An aspartate stands out from a helix at this binding site, a negative charge with leucines close by. It belongs to the target, a RelE/ParE family toxin from a type II toxin-antitoxin system of Bacillota, and the binder is a nanobody of 121 residues. All structures and binding effects described here are computed, and none is measured.

Target sequence: MGYKVESTRLAGQDLDEILNYMVKELGSPSAAVDFVDEVDSCYARLAEMPEMYEPCRDIRLKALGYRRAVIKNYVMIYKVVQSISTVFILRFFYGGRDYEKLL

Starting nanobody: DVQLVESGGGLVQAGGSLRLSCAASGFTLFLYNNYWGRQAPGKGREWVSGIRGGPGSTAYASSVKGRFTISRDNAKNTLYLQMNNLKPEDTALYYCARTLLPRSDSELLYWGQGTQVTVSS

Computed backbone of the complex, before any changes:
Amino acid sequence: MGYKVESTRLAGQDLDEILNYMVKELGSPSAAVDFVDEVDSCYARLAEMPEMYEPCRDIRLKALGYRRAVIKNYVMIYKVVQSISTVFILRFFYGGRDYEKLL
Amino acid sequence: DVQLVESGGGLVQAGGSLRLSCAASGFTLFLYNNYWGRQAPGKGREWVSGIRGGPGSTAYASSVKGRFTISRDNAKNTLYLQMNNLKPEDTALYYCARTLLPRSDSELLYWGQGTQVTVSS
């Protein structure tokens, strides 16, 4: 039916850092709540349409099957594994960062 | 950096009450789904109660419903379990846990080391 959406521990850590930044550095718990809502909505869309967002442009990442979704000022990197009908959330990065070198 | 520290356990006679606390650090408790679980000697872990992130709903295992109450204090970033009318069967190591993802029913959890509750008859 729909795809299962799972996360790596590293993606969970990335998300923790982003949410902590919004709450502690920006002083905006409401921004953190909004971001969580957007991420949750993105997961729901991926469960229905796993290839909804574009492949990564970097040749090496594209060959690995990595795709990218923009959520607010952040980029979520994910991979679709069709054989087990699963989307794996791999990382979250600030969108202004040269994150392709970190993968 | 994520840390969950339970406290408030102890020895209590059947029919008594205890209030457990779970101090959270490294994350904002309100954003995540949080749980209380327990493990009795020689048994597997048992889910006890949960509270969903945001303006979240609560849920209870049938064995504790009506006797236990989960709550949280967002200002103190602390989760609570009020346990009333305790029974010897409630004897266990009690721990709090957080999901890996906010507001998700992820299988992967962070949890603390626990606090012992012992109910004598």

Numbering runs sequentially along each chain, without an antibody scheme. The aspartate is target D16, which forms a salt bridge with binder R98 and a hydrogen bond with binder Y32. The nanobody's CDR1 loop covers target L19, A32 and V33, while CDR3 reaches target residues including R9, G12, L15, V36 and D37. Each trial makes substitutions in the baseline, meaning the best nanobody so far.

Q: In CDR1, L31 rests against target L19, A32 and V33. What does L31Q do?

A: It is predicted to weaken binding greatly, and the baseline stays. No reliable pose emerges, so new contacts cannot be described. The likely problem is that glutamine brings a polar amide to a patch of hydrocarbon side chains.

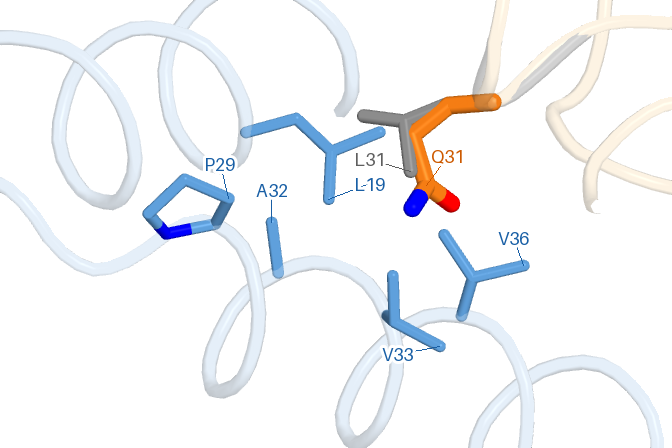
L31Q laid onto the earlier design's pose, with the old side chain gray, the new one orange, and target L19, P29, A32, V33 and V36 blue. Each close-up shows one of several predicted models, with close polar atoms joined by dashes; only those that persist from model to model count as bonds in the text.

Q: T28, also in CDR1, only grazes target N20 and V23. How does T28Y fare?

A: Predicted affinity is higher, and this variant becomes the baseline. Y28 lies against both target residues, probably because its ring spans a gap that threonine is too short to fill. Elsewhere, binder F30 gains contact with target P29, and binder L100 with target S7.

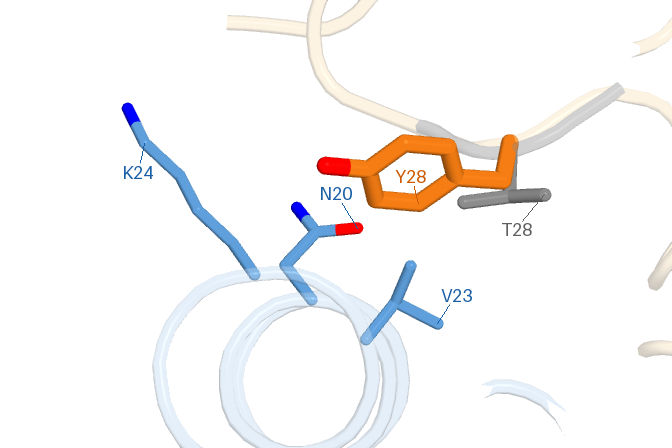
T28Y with target N20, V23 and K24.

Q: With Y28 lying against target N20 and V23, what follows from Y28S?

A: The substitution is predicted to weaken binding, so tyrosine stays. Serine hardly reaches those residues, much like the original threonine. A hydroxyl on a short side chain appears to be no replacement for the surface of a ring.

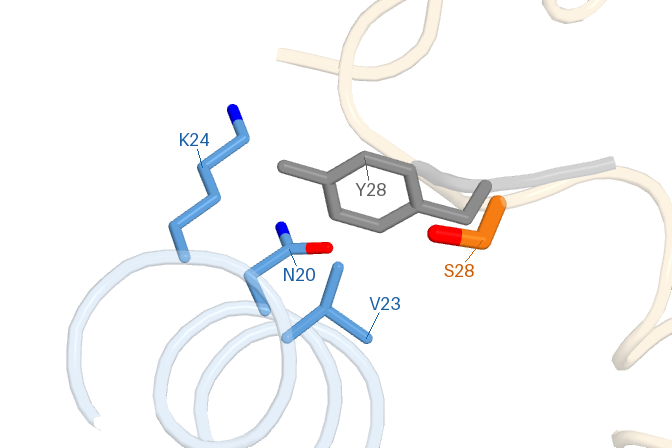
Y28S beside target N20, V23 and K24.

Q: F30 in CDR1 contacts target P29 and V33. What is the effect of F30I?

A: Predicted affinity is lower, and F30 is retained. Isoleucine makes no lasting contact with the target. It is still hydrophobic, but its shorter, branched side chain probably cannot reach the surface that the flat phenyl ring covers.

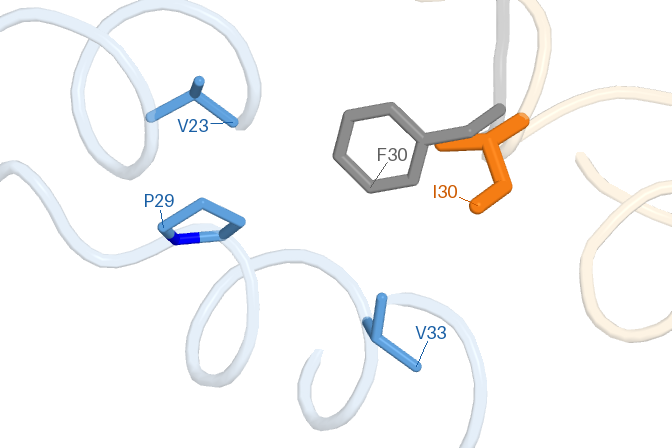
F30I with target V23, P29 and V33.

Q: Neither P55 in CDR2 nor L109 in CDR3 touches the target consistently. What happens with P55D/L109A?

A: The pair is predicted to strengthen binding, and both substitutions enter the baseline. D55 still has no stable contact, while the backbone of A109 forms a hydrogen bond with target R9. A smaller side chain may let the loop settle closer, but the gain cannot be assigned to either substitution alone.

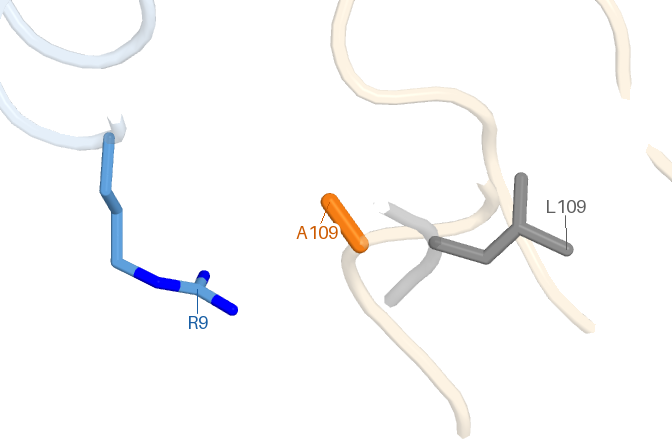
L109A with target R9.

Q: R103 in CDR3 leans on target V36 and forms a salt bridge with target D37. How does R103D compare?

A: Predicted affinity is much lower, so the arginine stays. The new aspartate sits near target D37 and D40, which share its negative charge. Exchanging attraction for repulsion likely explains the loss, which an added contact between binder P102 and target L19 does not offset.

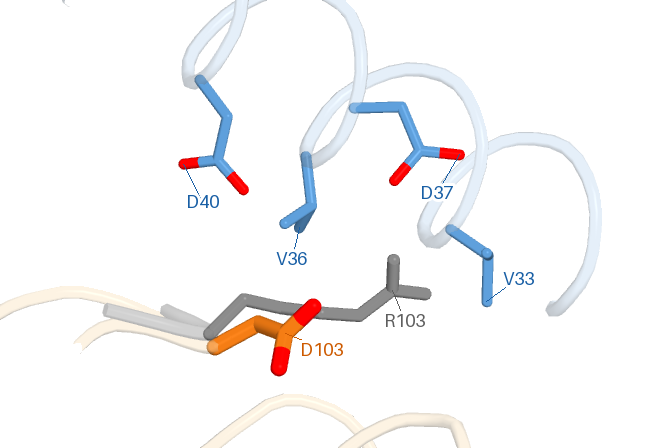
R103D with target V33, V36, D37 and D40.

Q: L31 covers target L19, A32 and V33, and the A109 backbone bonds to target R9. What comes of L31D/A109R?

A: Together they are predicted to weaken binding severely, and neither is kept. The complex has no dependable pose. Burying aspartate in a hydrophobic patch should be costly, and the new arginine might repel target R9, but this trial does not separate those possibilities.

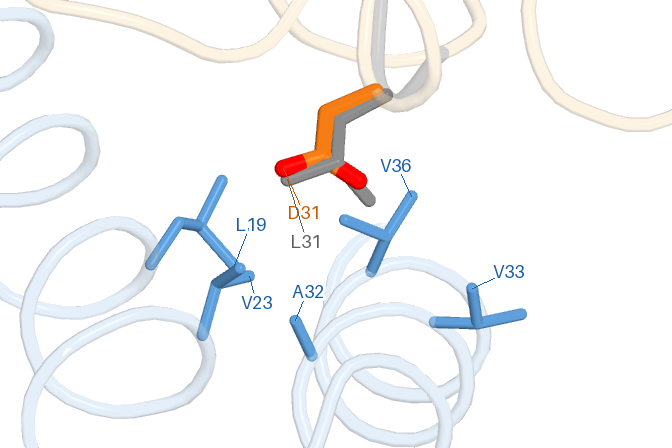
L31D laid onto the earlier design's pose, with target L19, V23, A32, V33 and V36.

Q: Y28 sits against target N20 and V23. What if Y28F removes its hydroxyl?

A: Predicted affinity is about the same, and the baseline keeps tyrosine. Phenylalanine holds the same contacts and also touches target K24. Taken with the serine and threonine variants, this suggests that the ring does the work and the hydroxyl adds little.

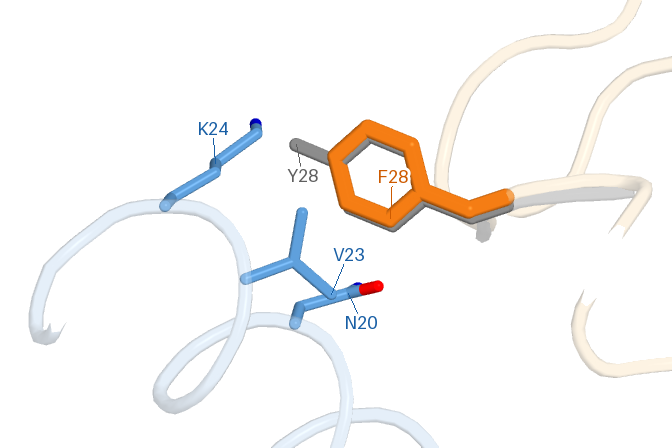
Y28F with target N20, V23 and K24.

Q: R98 in CDR3 pairs with target D16 in a salt bridge. What does R98Y do?

A: It is predicted to weaken binding sharply, and R98 remains. No trustworthy pose is available for the variant. Tyrosine can donate a hydrogen bond but carries no positive charge, so losing the charge partner of target D16 is the likely cause.

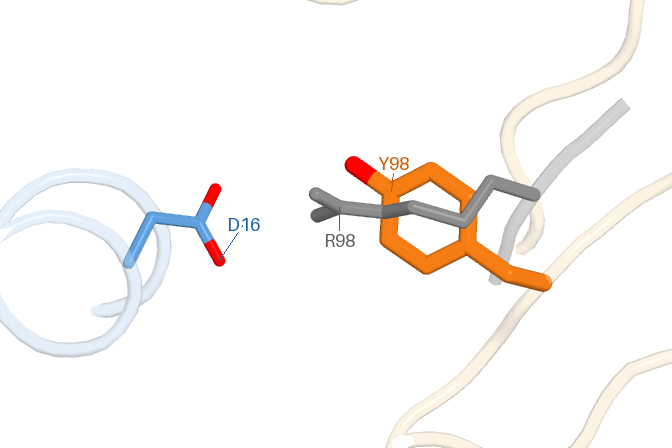
R98Y with target D16.

Q: L31 nestles among target L19, A32 and V33. How does L31M, another hydrophobic side chain, fare there?

A: Predicted affinity is far lower, and leucine stays. Methionine keeps those contacts and adds target V36, while binder Y110 gains contact with target R9, so the contacts do not explain the loss. Possibly the branched leucine fits more snugly, or the flexible methionine costs more to hold still.

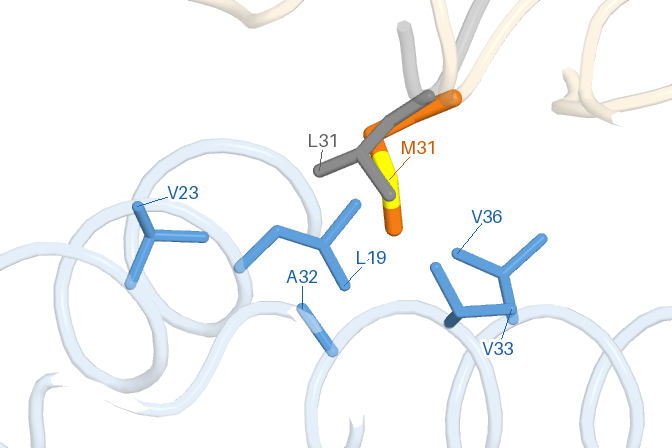
L31M with target L19, V23, A32, V33 and V36.

Q: In CDR1, F27 brushes target N20, while F30 rests on target P29 and V33. What is the result of F27R/F30Y?

A: This pair is predicted to weaken binding greatly and is set aside. R27 only grazes target V23, Y30 scarcely touches target P29 and V33, and binder G26 loses its backbone hydrogen bond to target N20. F27 may help shape the loop, or the added hydroxyl may suit the nonpolar surface poorly; either substitution could be responsible.

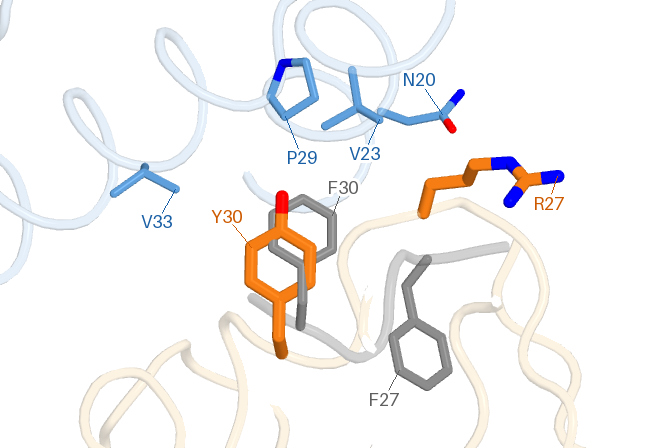
F27R/F30Y with target N20, V23, P29 and V33.

Q: P102 in CDR3 fits against target L15 and V36. What happens with P102F?

A: Predicted affinity is much lower, so proline is kept. The pose shifts, and F102 finds no stable contact. Binder R103 loses both target V36 and the salt bridge with target D37, while binder L108 replaces L101 against target S7. The compact, rigid proline probably supports a loop shape that a bulky phenylalanine cannot.

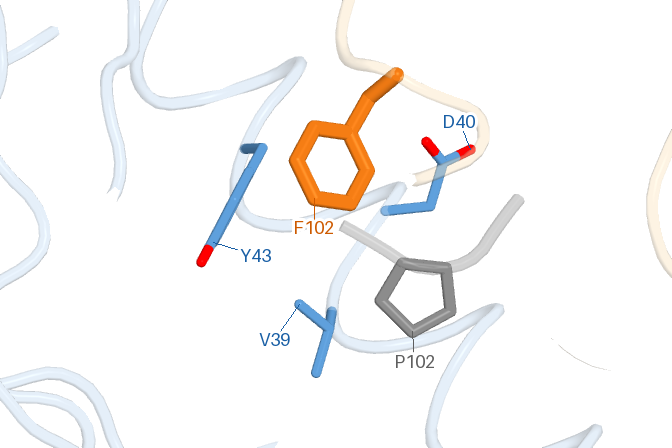
P102F, with the old binder laid onto the new pose, beside target V39, D40 and Y43.

Q: G26 in CDR1 makes a backbone hydrogen bond to target N20. What does G26Y bring?

A: Predicted affinity is essentially unchanged, and the baseline keeps glycine. Y26 makes the same hydrogen bond. Because that bond uses the main chain, it can apparently survive the addition of a large side chain, which itself gains no contact.

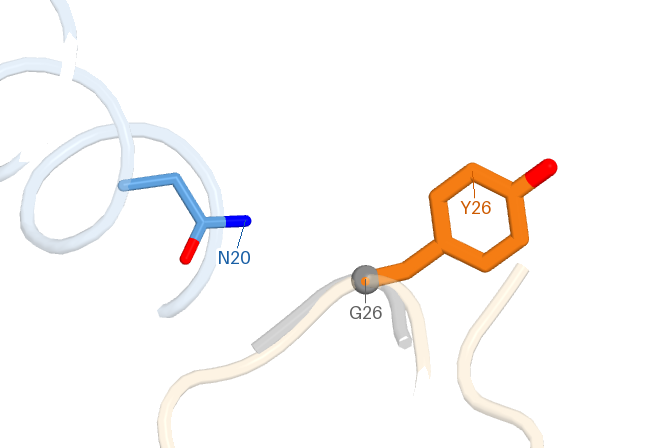
G26Y with target N20.

Q: F27 lightly touches target N20, and F30 covers target P29 and V33. How does F27K/F30W compare?

A: The combination is predicted to weaken binding heavily, and both phenylalanines stay. The variant cannot be placed on the target with confidence. Tryptophan may be too large for its spot, or lysine may unsettle CDR1, but their separate effects are unknown.

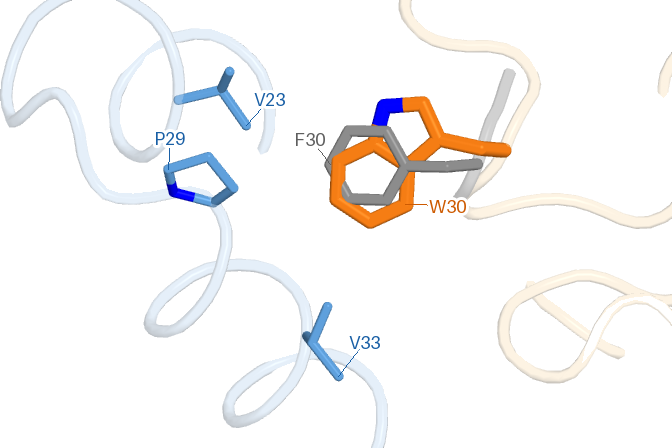
F30W with target V23, P29 and V33.

Q: Y28 lies on target N20 and V23, while Y110 in CDR3 skims target R9, Q13 and D16. What follows from Y28S/Y110I?

A: Predicted affinity is far lower, no reliable pose emerges, and the baseline stands. Y28S alone gives a smaller loss on an earlier baseline, which suggests that Y110I adds to the damage. That remains uncertain, since Y110I is not tested by itself.

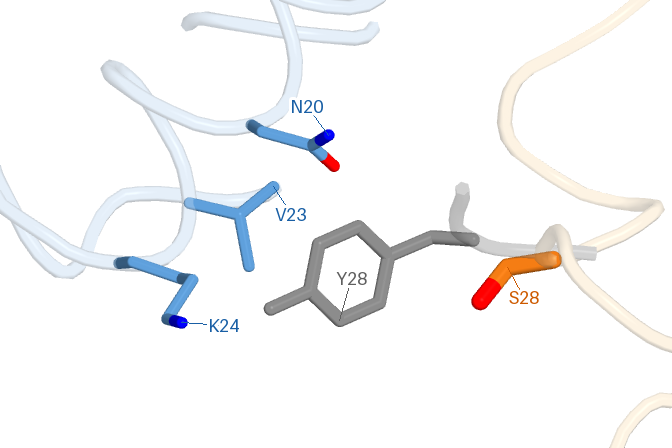
Y28S with target N20, V23 and K24.

Q: L101 in CDR3 presses against target S7 and Y43. What is the effect of L101G?

A: It is predicted to strengthen binding and joins the baseline. G101 has no persistent target contact, but its neighbor P102 now reaches target L19. Glycine may give the loop freedom to seat the proline better. The contacts alone do not settle this, since the same new contact also appears with R103D.

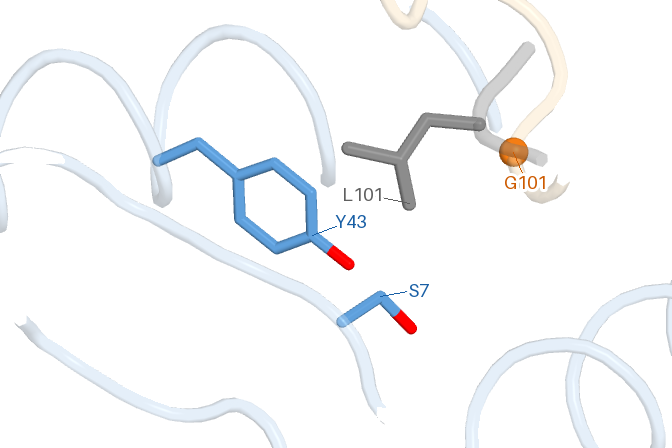
L101G with target S7 and Y43.

Q: L31 still contacts target L19, A32 and V33. What does L31M do in the baseline carrying G101?

A: Once again predicted affinity is much lower, and leucine is retained. Methionine touches the same target residues, while binder L100 loses contact with target G12. That small change hardly explains so large a loss, but the repeated result suggests that the shape of leucine matters as well as its hydrophobicity.

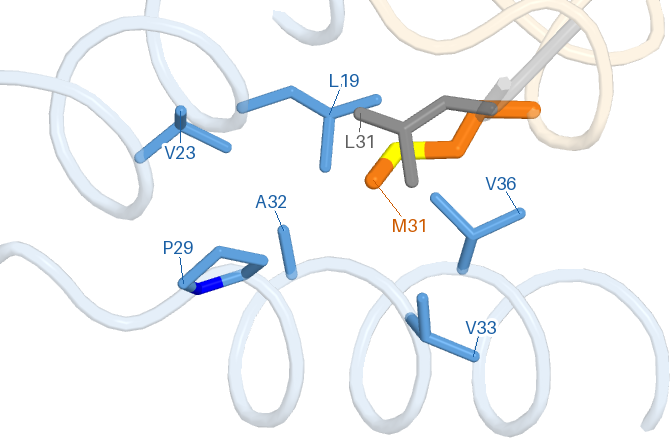
L31M with target L19, V23, P29, A32, V33 and V36.

The best design overall carries T28Y/P55D/L101G/L109A. Its predicted affinity is far higher than that of the starting nanobody, and its interface is modelled with confidence.

Final nanobody: DVQLVESGGGLVQAGGSLRLSCAASGFYLFLYNNYWGRQAPGKGREWVSGIRGGDGSTAYASSVKGRFTISRDNAKNTLYLQMNNLKPEDTALYYCARTLGPRSDSELAYWGQGTQVTVSS

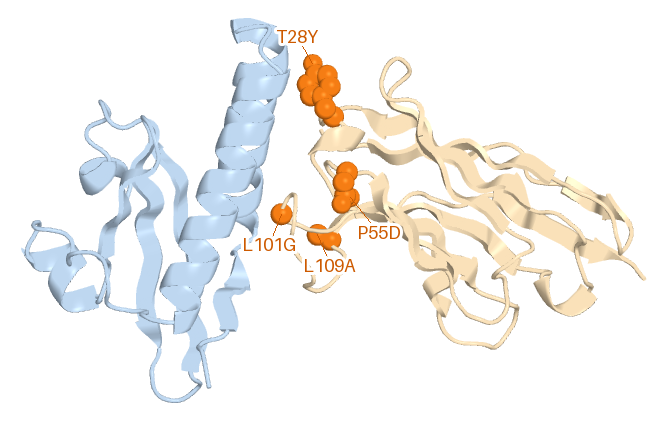
The whole final complex, with the target pale blue, the binder pale orange and the side chains that differ from the start as orange spheres.

Against this target, the predictions favor a CDR1 with closely fitted hydrophobic side chains: leucine at 31 on target L19, A32 and V33, phenylalanine at 30 on target P29 and V33, and tyrosine or phenylalanine at 28 over target N20 and V23. Position 26 bonds to target N20 through its backbone and accepts glycine or tyrosine.

In CDR3, they favor arginines facing the target's aspartates, with binder R98 joining Y32 at target D16 and binder R103 meeting target D37. Proline at 102 covers target L15, L19 and V36, and glycine is preferred to leucine just before it. Binder L100 lies along target S7, R9 and G12, while binder Y110 and the A109 backbone form hydrogen bonds to target R9, although the individual worth of these contacts is untested.

The predictions argue against polar residues or even methionine at binder position 31, short side chains at 28, isoleucine at 30, a bulky ring at 102, and removing or reversing the charge at 98 or 103. They also disfavor a positive charge at 27 combined with a larger ring at 30. Matching shape and charge appears to count for more here than simply touching more of the target.